Edits to a minibinder against a Clp R domain-containing protein

The target is a Clp R domain-containing protein from Planctomycetia.

Target sequence: MNYDSLLLTDHAKRILIDAESRSRQMQCAGTNGAHVLLAIPRTPRTFAKLILDELDVNLVHARREVENALRADETGAASTDTIALIVENARLHVKNRRFPFVGSEHILLSIFELGEPCVCSAFERLGVPLQRAIACAERLIDEYG

Starting binder sequence: MKKPEEMTEKEAAKQFSQFVRIMHAAKQNGEVLSKELLDAIEELYDYMANSGNKYLGVGLEHVSPEKLEAFIKEQEKLQ

Backbone model:
């Protein structure tokens, strides 16, 4: 997908490009929120990373659980490309009409809200309920966004 | 304007987010910012970066250090 024509921050573009690259490396038929989660730590100093830090998500443990969920997904959920849905849902959280860019914080909140099977499974194993993750992301976006 | 070292980490992050919005509006509208404001933006960024402010990622989400430097240089040419 050509991300340059979308109103995304540089961090968000980098993360989505990296997510698609990771999906290809894992030989998945589609790119979904689990791949995006794997990509977030590769871009330093992002708002998404701040949200994960506030949730006390250990990034090494999270990577392992997300990879495990993707590898265990024999139902084909990981074969569906959901990046466009993630971005469209993220755009609903952009509040400032004068600065209408989707950032990594909106992408991450969207992933939590959509609750895709691999994401849901990974966060359950991390001991972080998605409803708590959503609340944390919303609070930080409201406070700092 | 309050000096960066007189701010809490959260106050600094909120102020920097406001500066980022001002910078984007100026870029979009072709507006020239005062040297005083440009100096304040740079001073706050440097302070946050050098002090290890954990909320710096909020501002850097919408302006990378490279884009910040380029913006300052462009604005200085318009002075």

All structures and binding changes here are computed predictions, not laboratory measurements.

Step 1. With R21->W and E61->Q, the binder is predicted to be weaker than the starting design, which serves as the first template. In the template, R21 hydrogen-bonds to the backbone of target G145, and E61 to target T9, H11, S104 and the backbone of F47. The variant has no reliable pose, and the effects of the two edits cannot be separated.

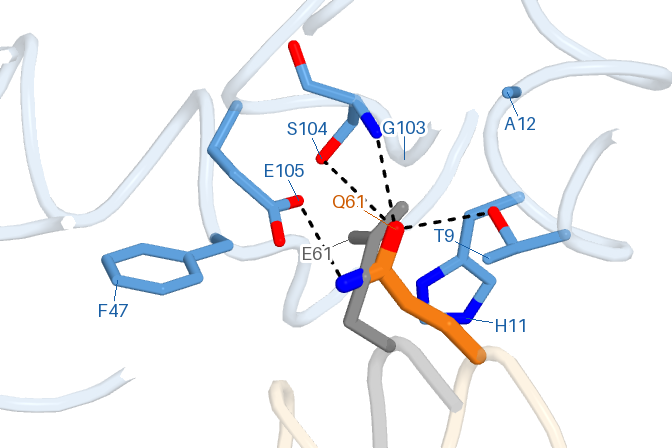
E61->Q among target T9, H11, F47, S104 and E105, with the old side chain gray, the new one orange and target residues blue. Dashes in these pictures mark polar contacts in a single prediction; only those that persist from model to model count as bonds in the text.

Step 2. The predicted binding change for K54->I is a large increase. Lysine only grazes target L50, whereas isoleucine packs against it, a hydrophobic pairing that may explain the gain. Binder helix 1 also rearranges its contacts: K10 meets target E143, K14 bonds to the D142 backbone, and S17 replaces R21 at the G145 backbone. This variant becomes the template.

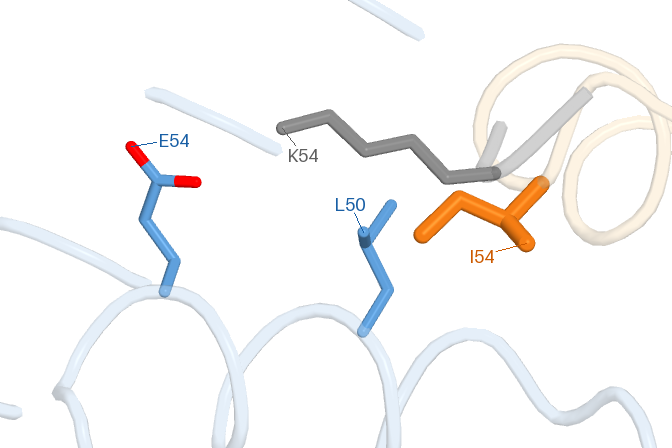
K54->I beside target L50 and E54.

Step 3. As long as R21->E and E61->Q are included, the binder is expected to fall far short of the template. Binder R21 now hydrogen-bonds to the backbone of target R97 and R98 and lies against F99. Glutamate cannot donate such bonds, and glutamine removes the charge from the polar network at binder position 61. Either could matter, but no dependable pose emerges.

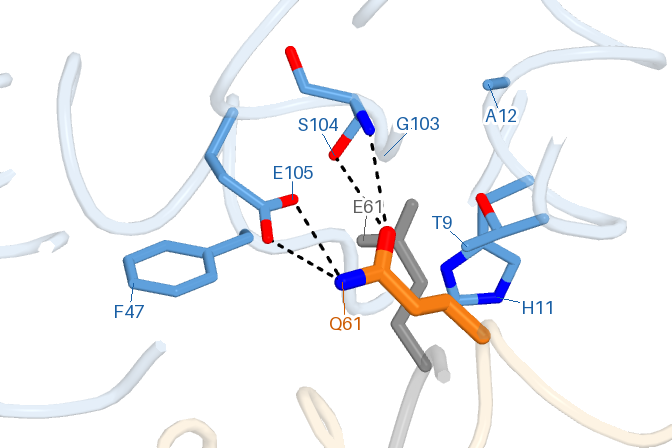
E61->Q with target T9, H11, F47, S104 and E105.

Step 4. When A13->V is applied, predicted binding weakens sharply. Binder A13 rests against target Y144, and the valine variant cannot be placed with confidence. The space beside the ring may be too tight for a branched side chain, which also suits a helix less well.

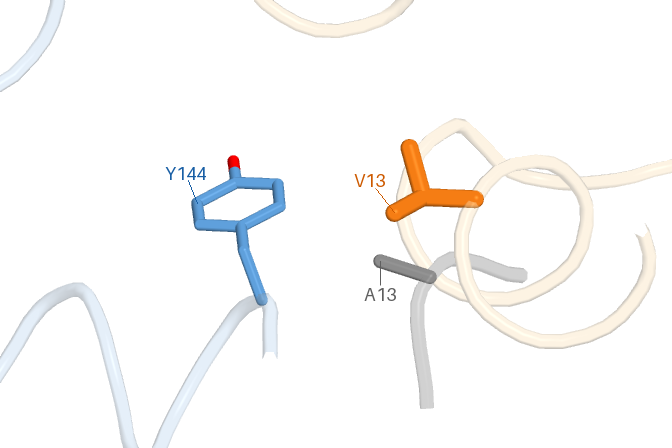
A13->V next to target Y144.

Step 5. The E61->V variant is modelled as a much weaker binder than the template. Valine makes nonpolar contact with target H11 and F47, but gives up glutamate's hydrogen bonds to T9, S104 and the F47 backbone. Those bonds appear to be worth more than relief from the like charge of nearby target E105.

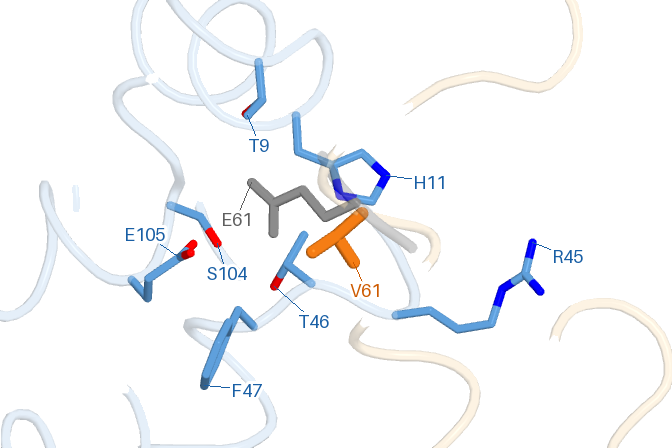
E61->V among target T9, H11, F47, S104 and E105.

Step 6. For S17->P with E61->D, the computed change in binding is a large decrease. Proline removes the hydroxyl with which binder S17 can bond to the target G145 backbone, and it may distort helix 1. Aspartate keeps the charge of E61 but has a shorter reach. With the pose uncertain and both edits present, neither explanation is established.

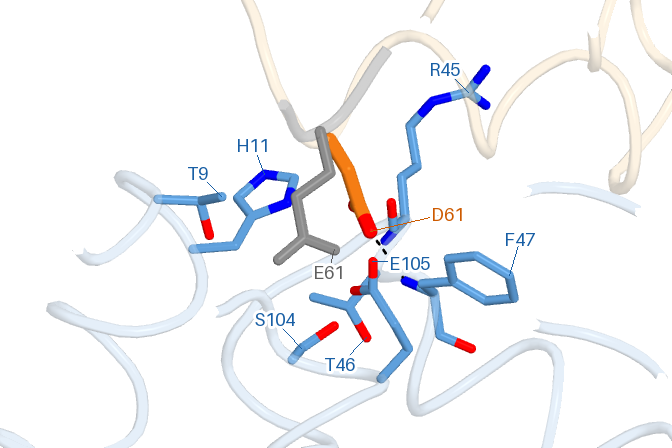
E61->D with target T9, H11, F47, S104 and E105.

Step 7. With S64->G included, the binder is expected to underperform the template by a wide margin. Binder S64 sits in a loop and only brushes target D10, so its contacts do not explain the result. The variant has no trustworthy pose, possibly because glycine loosens the loop leading into helix 4.

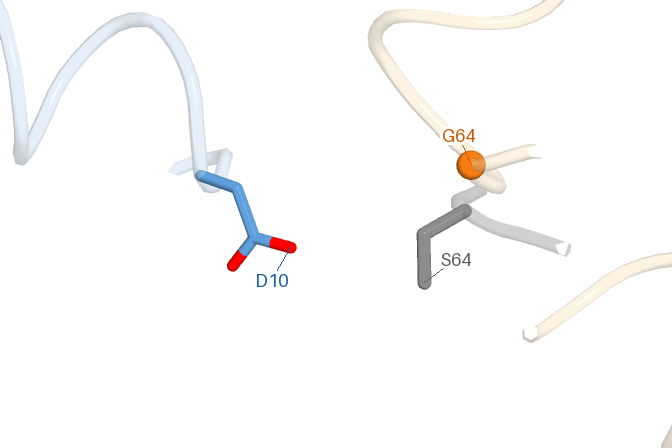
S64->G near target D10.

Step 8. When G57->I is applied, binding is predicted to strengthen. Glycine in binder helix 3 scarcely reaches target R45, while isoleucine packs against it. Arginine offers a nonpolar stem as well as a charge, and replacing glycine may also steady the helix. Binder S17 loses its packing on target G145, but the edit is carried into the template.

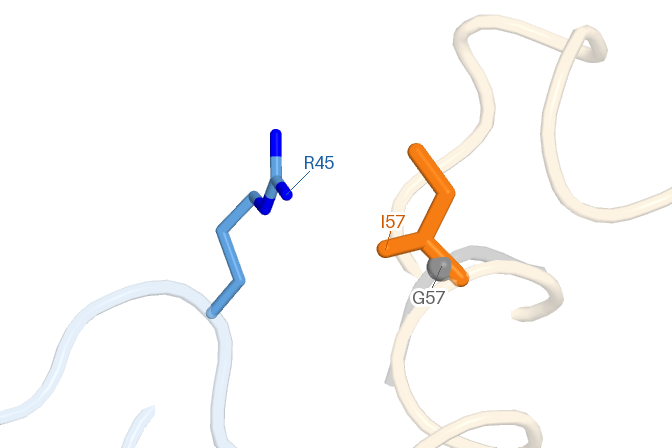
G57->I beside target R45.

Step 9. Carrying I54->K and V58->A, the variant is a stronger predicted binder than the template. Binder I54, by now lying against target R45, reverts to a lysine that packs on L50. Alanine at 58 keeps valine's contacts with target F47 and L50 but not T46. Binder E61 gains packing on target G103, and H62 on F47 and E105, while V20 leaves P100.

The smaller residue may let helix 3 seat more closely, although neither edit is isolated. The benefit of isoleucine in step 2 therefore seems to depend on its surroundings. Both edits enter the template.

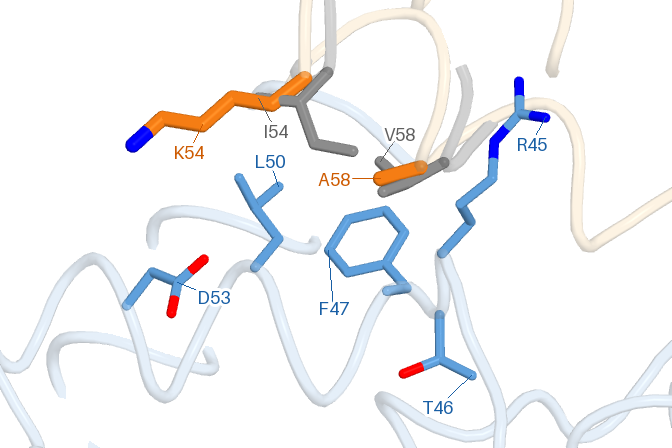
V58->A and I54->K with target R45, T46, F47, L50 and D53.

Step 10. The modelled effect of Y55->M is a large drop in binding. Methionine still contacts target L50 and Y144 but lacks tyrosine's hydrogen bond to target E54. Binder K54 also loses its hold on target L50, and A58 on F47. The rigid ring and its hydroxyl probably help position this stretch of helix 3.

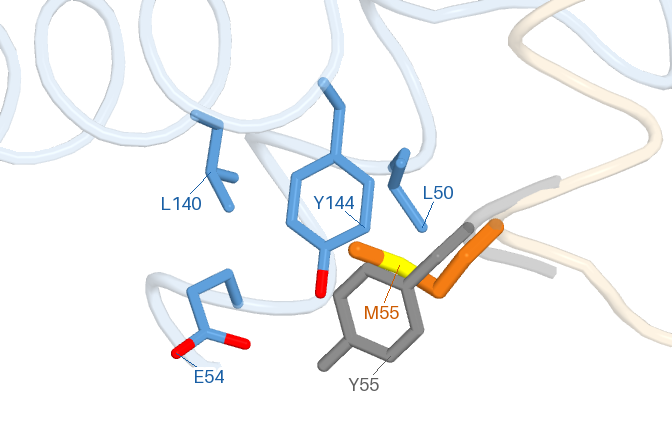
Y55->M among target L50, E54, L140 and Y144.

Step 11. As long as K10->E and A58->W are present, predicted binding trails the template badly. Binder K10 forms a salt bridge with target E143 and packs on Y144; glutamate loses both and sets acid against acid. Tryptophan at 58 contacts target R45 and L50 rather than F47, and binder E61 and H62 lose packing gained in step 9. Charge repulsion and excess bulk are both plausible causes.

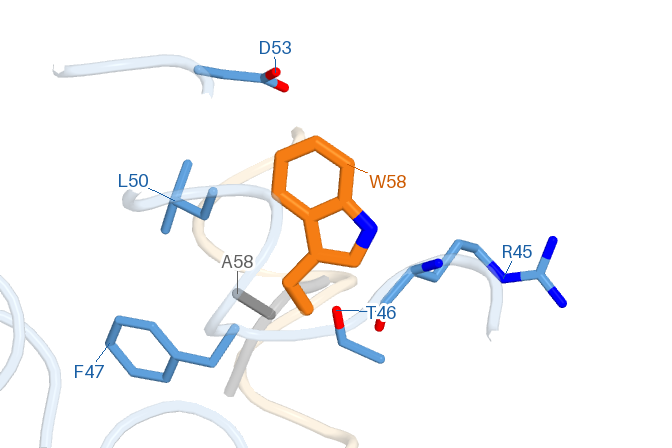
A58->W with target R45, T46, F47, L50 and D53.

Step 12. When A58->P and E61->R are applied, binding is expected to weaken greatly. Proline may disrupt binder helix 3 where it meets target F47 and L50, and arginine reverses the charge that faces target T9 and S104. The variant's placement is unreliable, and the loss cannot be assigned to either edit.

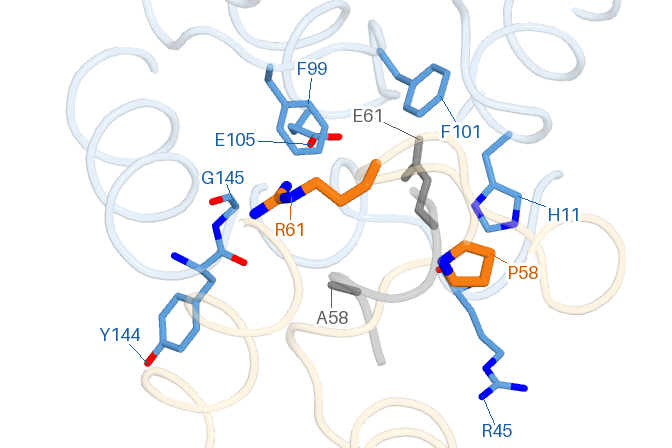
E61->R and A58->P laid onto the earlier design's pose, with target H11, R45, F99, F101, E105 and Y144.

Step 13. The Y55->Q variant is computed to be a far weaker binder than the template. Like methionine, glutamine stays against target L50 and Y144 without bonding to target E54. Binder K54 trades its packing on target L50 for a salt bridge with D53, which apparently does not compensate. Neither a polar nor a nonpolar flexible chain seems able to replace tyrosine.

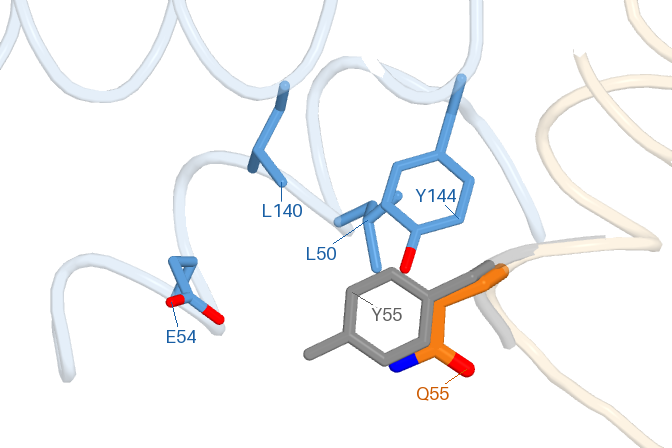
Y55->Q among target L50, E54, L140 and Y144.

Step 14. The predicted change for K14->R with K54->L is a steep decrease in binding. Binder K14 hydrogen-bonds to the backbone of target D142 and G145, whereas arginine, despite its matching charge, makes no lasting contact. Leucine at 54 only skims target L50, so hydrophobicity alone does not secure that packing. The share of each edit is unknown.

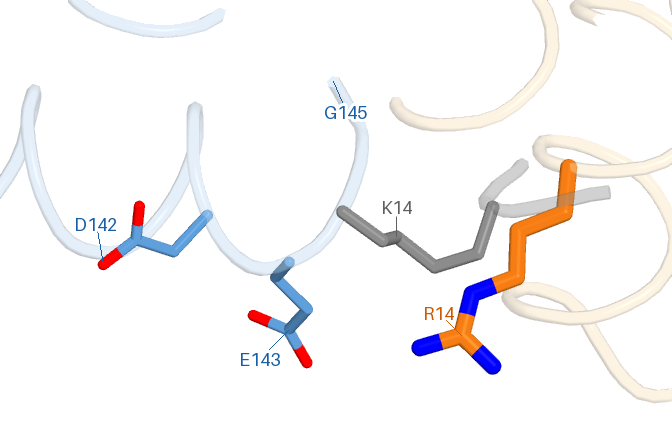
K14->R near target D142, E143 and G145.

Step 15. With R21->Y included, the binder is expected to underperform the template. Tyrosine makes only glancing contact with target R98 and P100, losing arginine's bonds to the R97 and R98 backbone and its packing on F99. This loop appears to suit a long, flexible hydrogen-bond donor better than a ring.

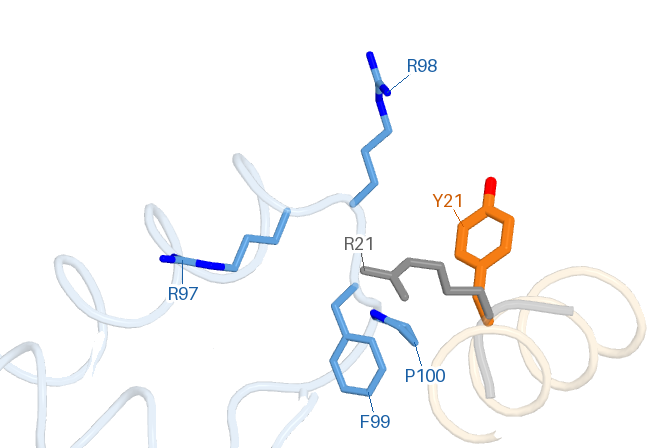
R21->Y beside target R97, R98, F99 and P100.

Step 16. When E61->R is applied alone, modelled binding weakens severely. Arginine forms a salt bridge with target E105 and packs on F99, but abandons the hydrogen bonds to T9, S104 and the F47 backbone. Binder H62 also loses packing on target F47 and E105. As in step 5, removing the like-charge pair does not seem to repay the loss of glutamate's network.

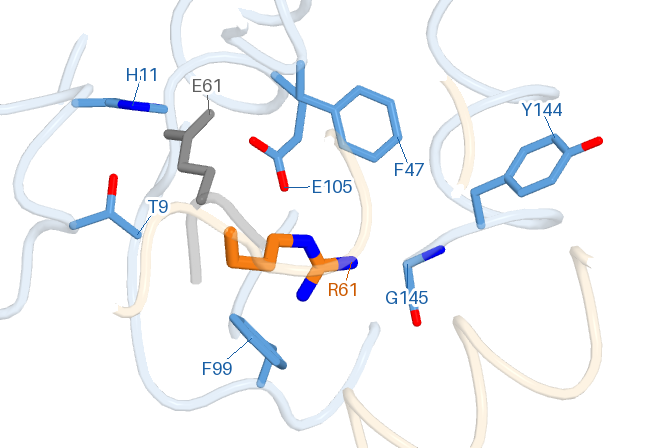
E61->R with target T9, H11, F47, F99 and E105.

The best design is the template from step 9, which is predicted to bind far better than the start, with a confidently modelled interface. It differs from the start by G57->I and V58->A, position 54 having returned to lysine.

Final binder sequence: MKKPEEMTEKEAAKQFSQFVRIMHAAKQNGEVLSKELLDAIEELYDYMANSGNKYLIAGLEHVSPEKLEAFIKEQEKLQ

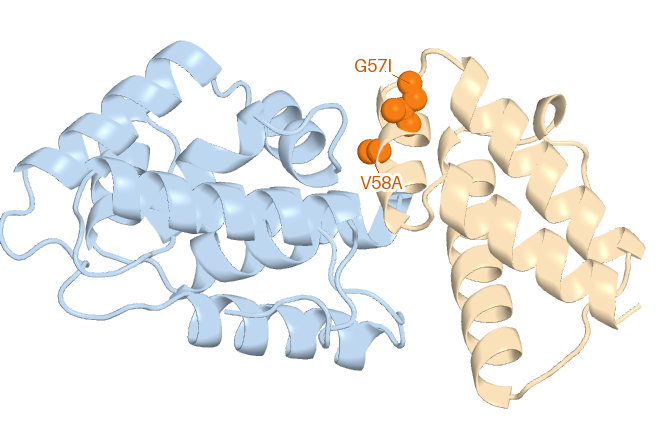
The whole final complex, with the target pale blue, the binder pale orange and side chains that differ from the start as orange spheres.

On binder helix 3, the predictions favor glutamate at 61, bonding to target T9, S104 and the F47 backbone, and tyrosine at 55, packing on target L50 and Y144 and bonding to E54. They also favor isoleucine at 57 against target R45, and a small residue at 58 against F47 and L50, though alanine there is tested only together with lysine at 54. Position 54 can reach target L50 with lysine or isoleucine, depending on its neighbors.

On helix 1, the predictions favor a small alanine at 13 against target Y144 and arginine at 21 for the R97 to F99 loop. Lysines at 10 and 14 and serine at 17 suit the target's acidic C-terminal end, although the evidence comes from paired edits. Binder H62 against target F47, F99 and E105, and K67 paired with target D10, also line the interface but are untested.

The predictions argue against replacing binder E61 to escape target E105, exchanging Y55 for a flexible chain, enlarging A13, putting a ring at 21 or placing glycine at 64. More tentatively, they disfavor proline in the contact helices, bulk at 58 and an acid at 10.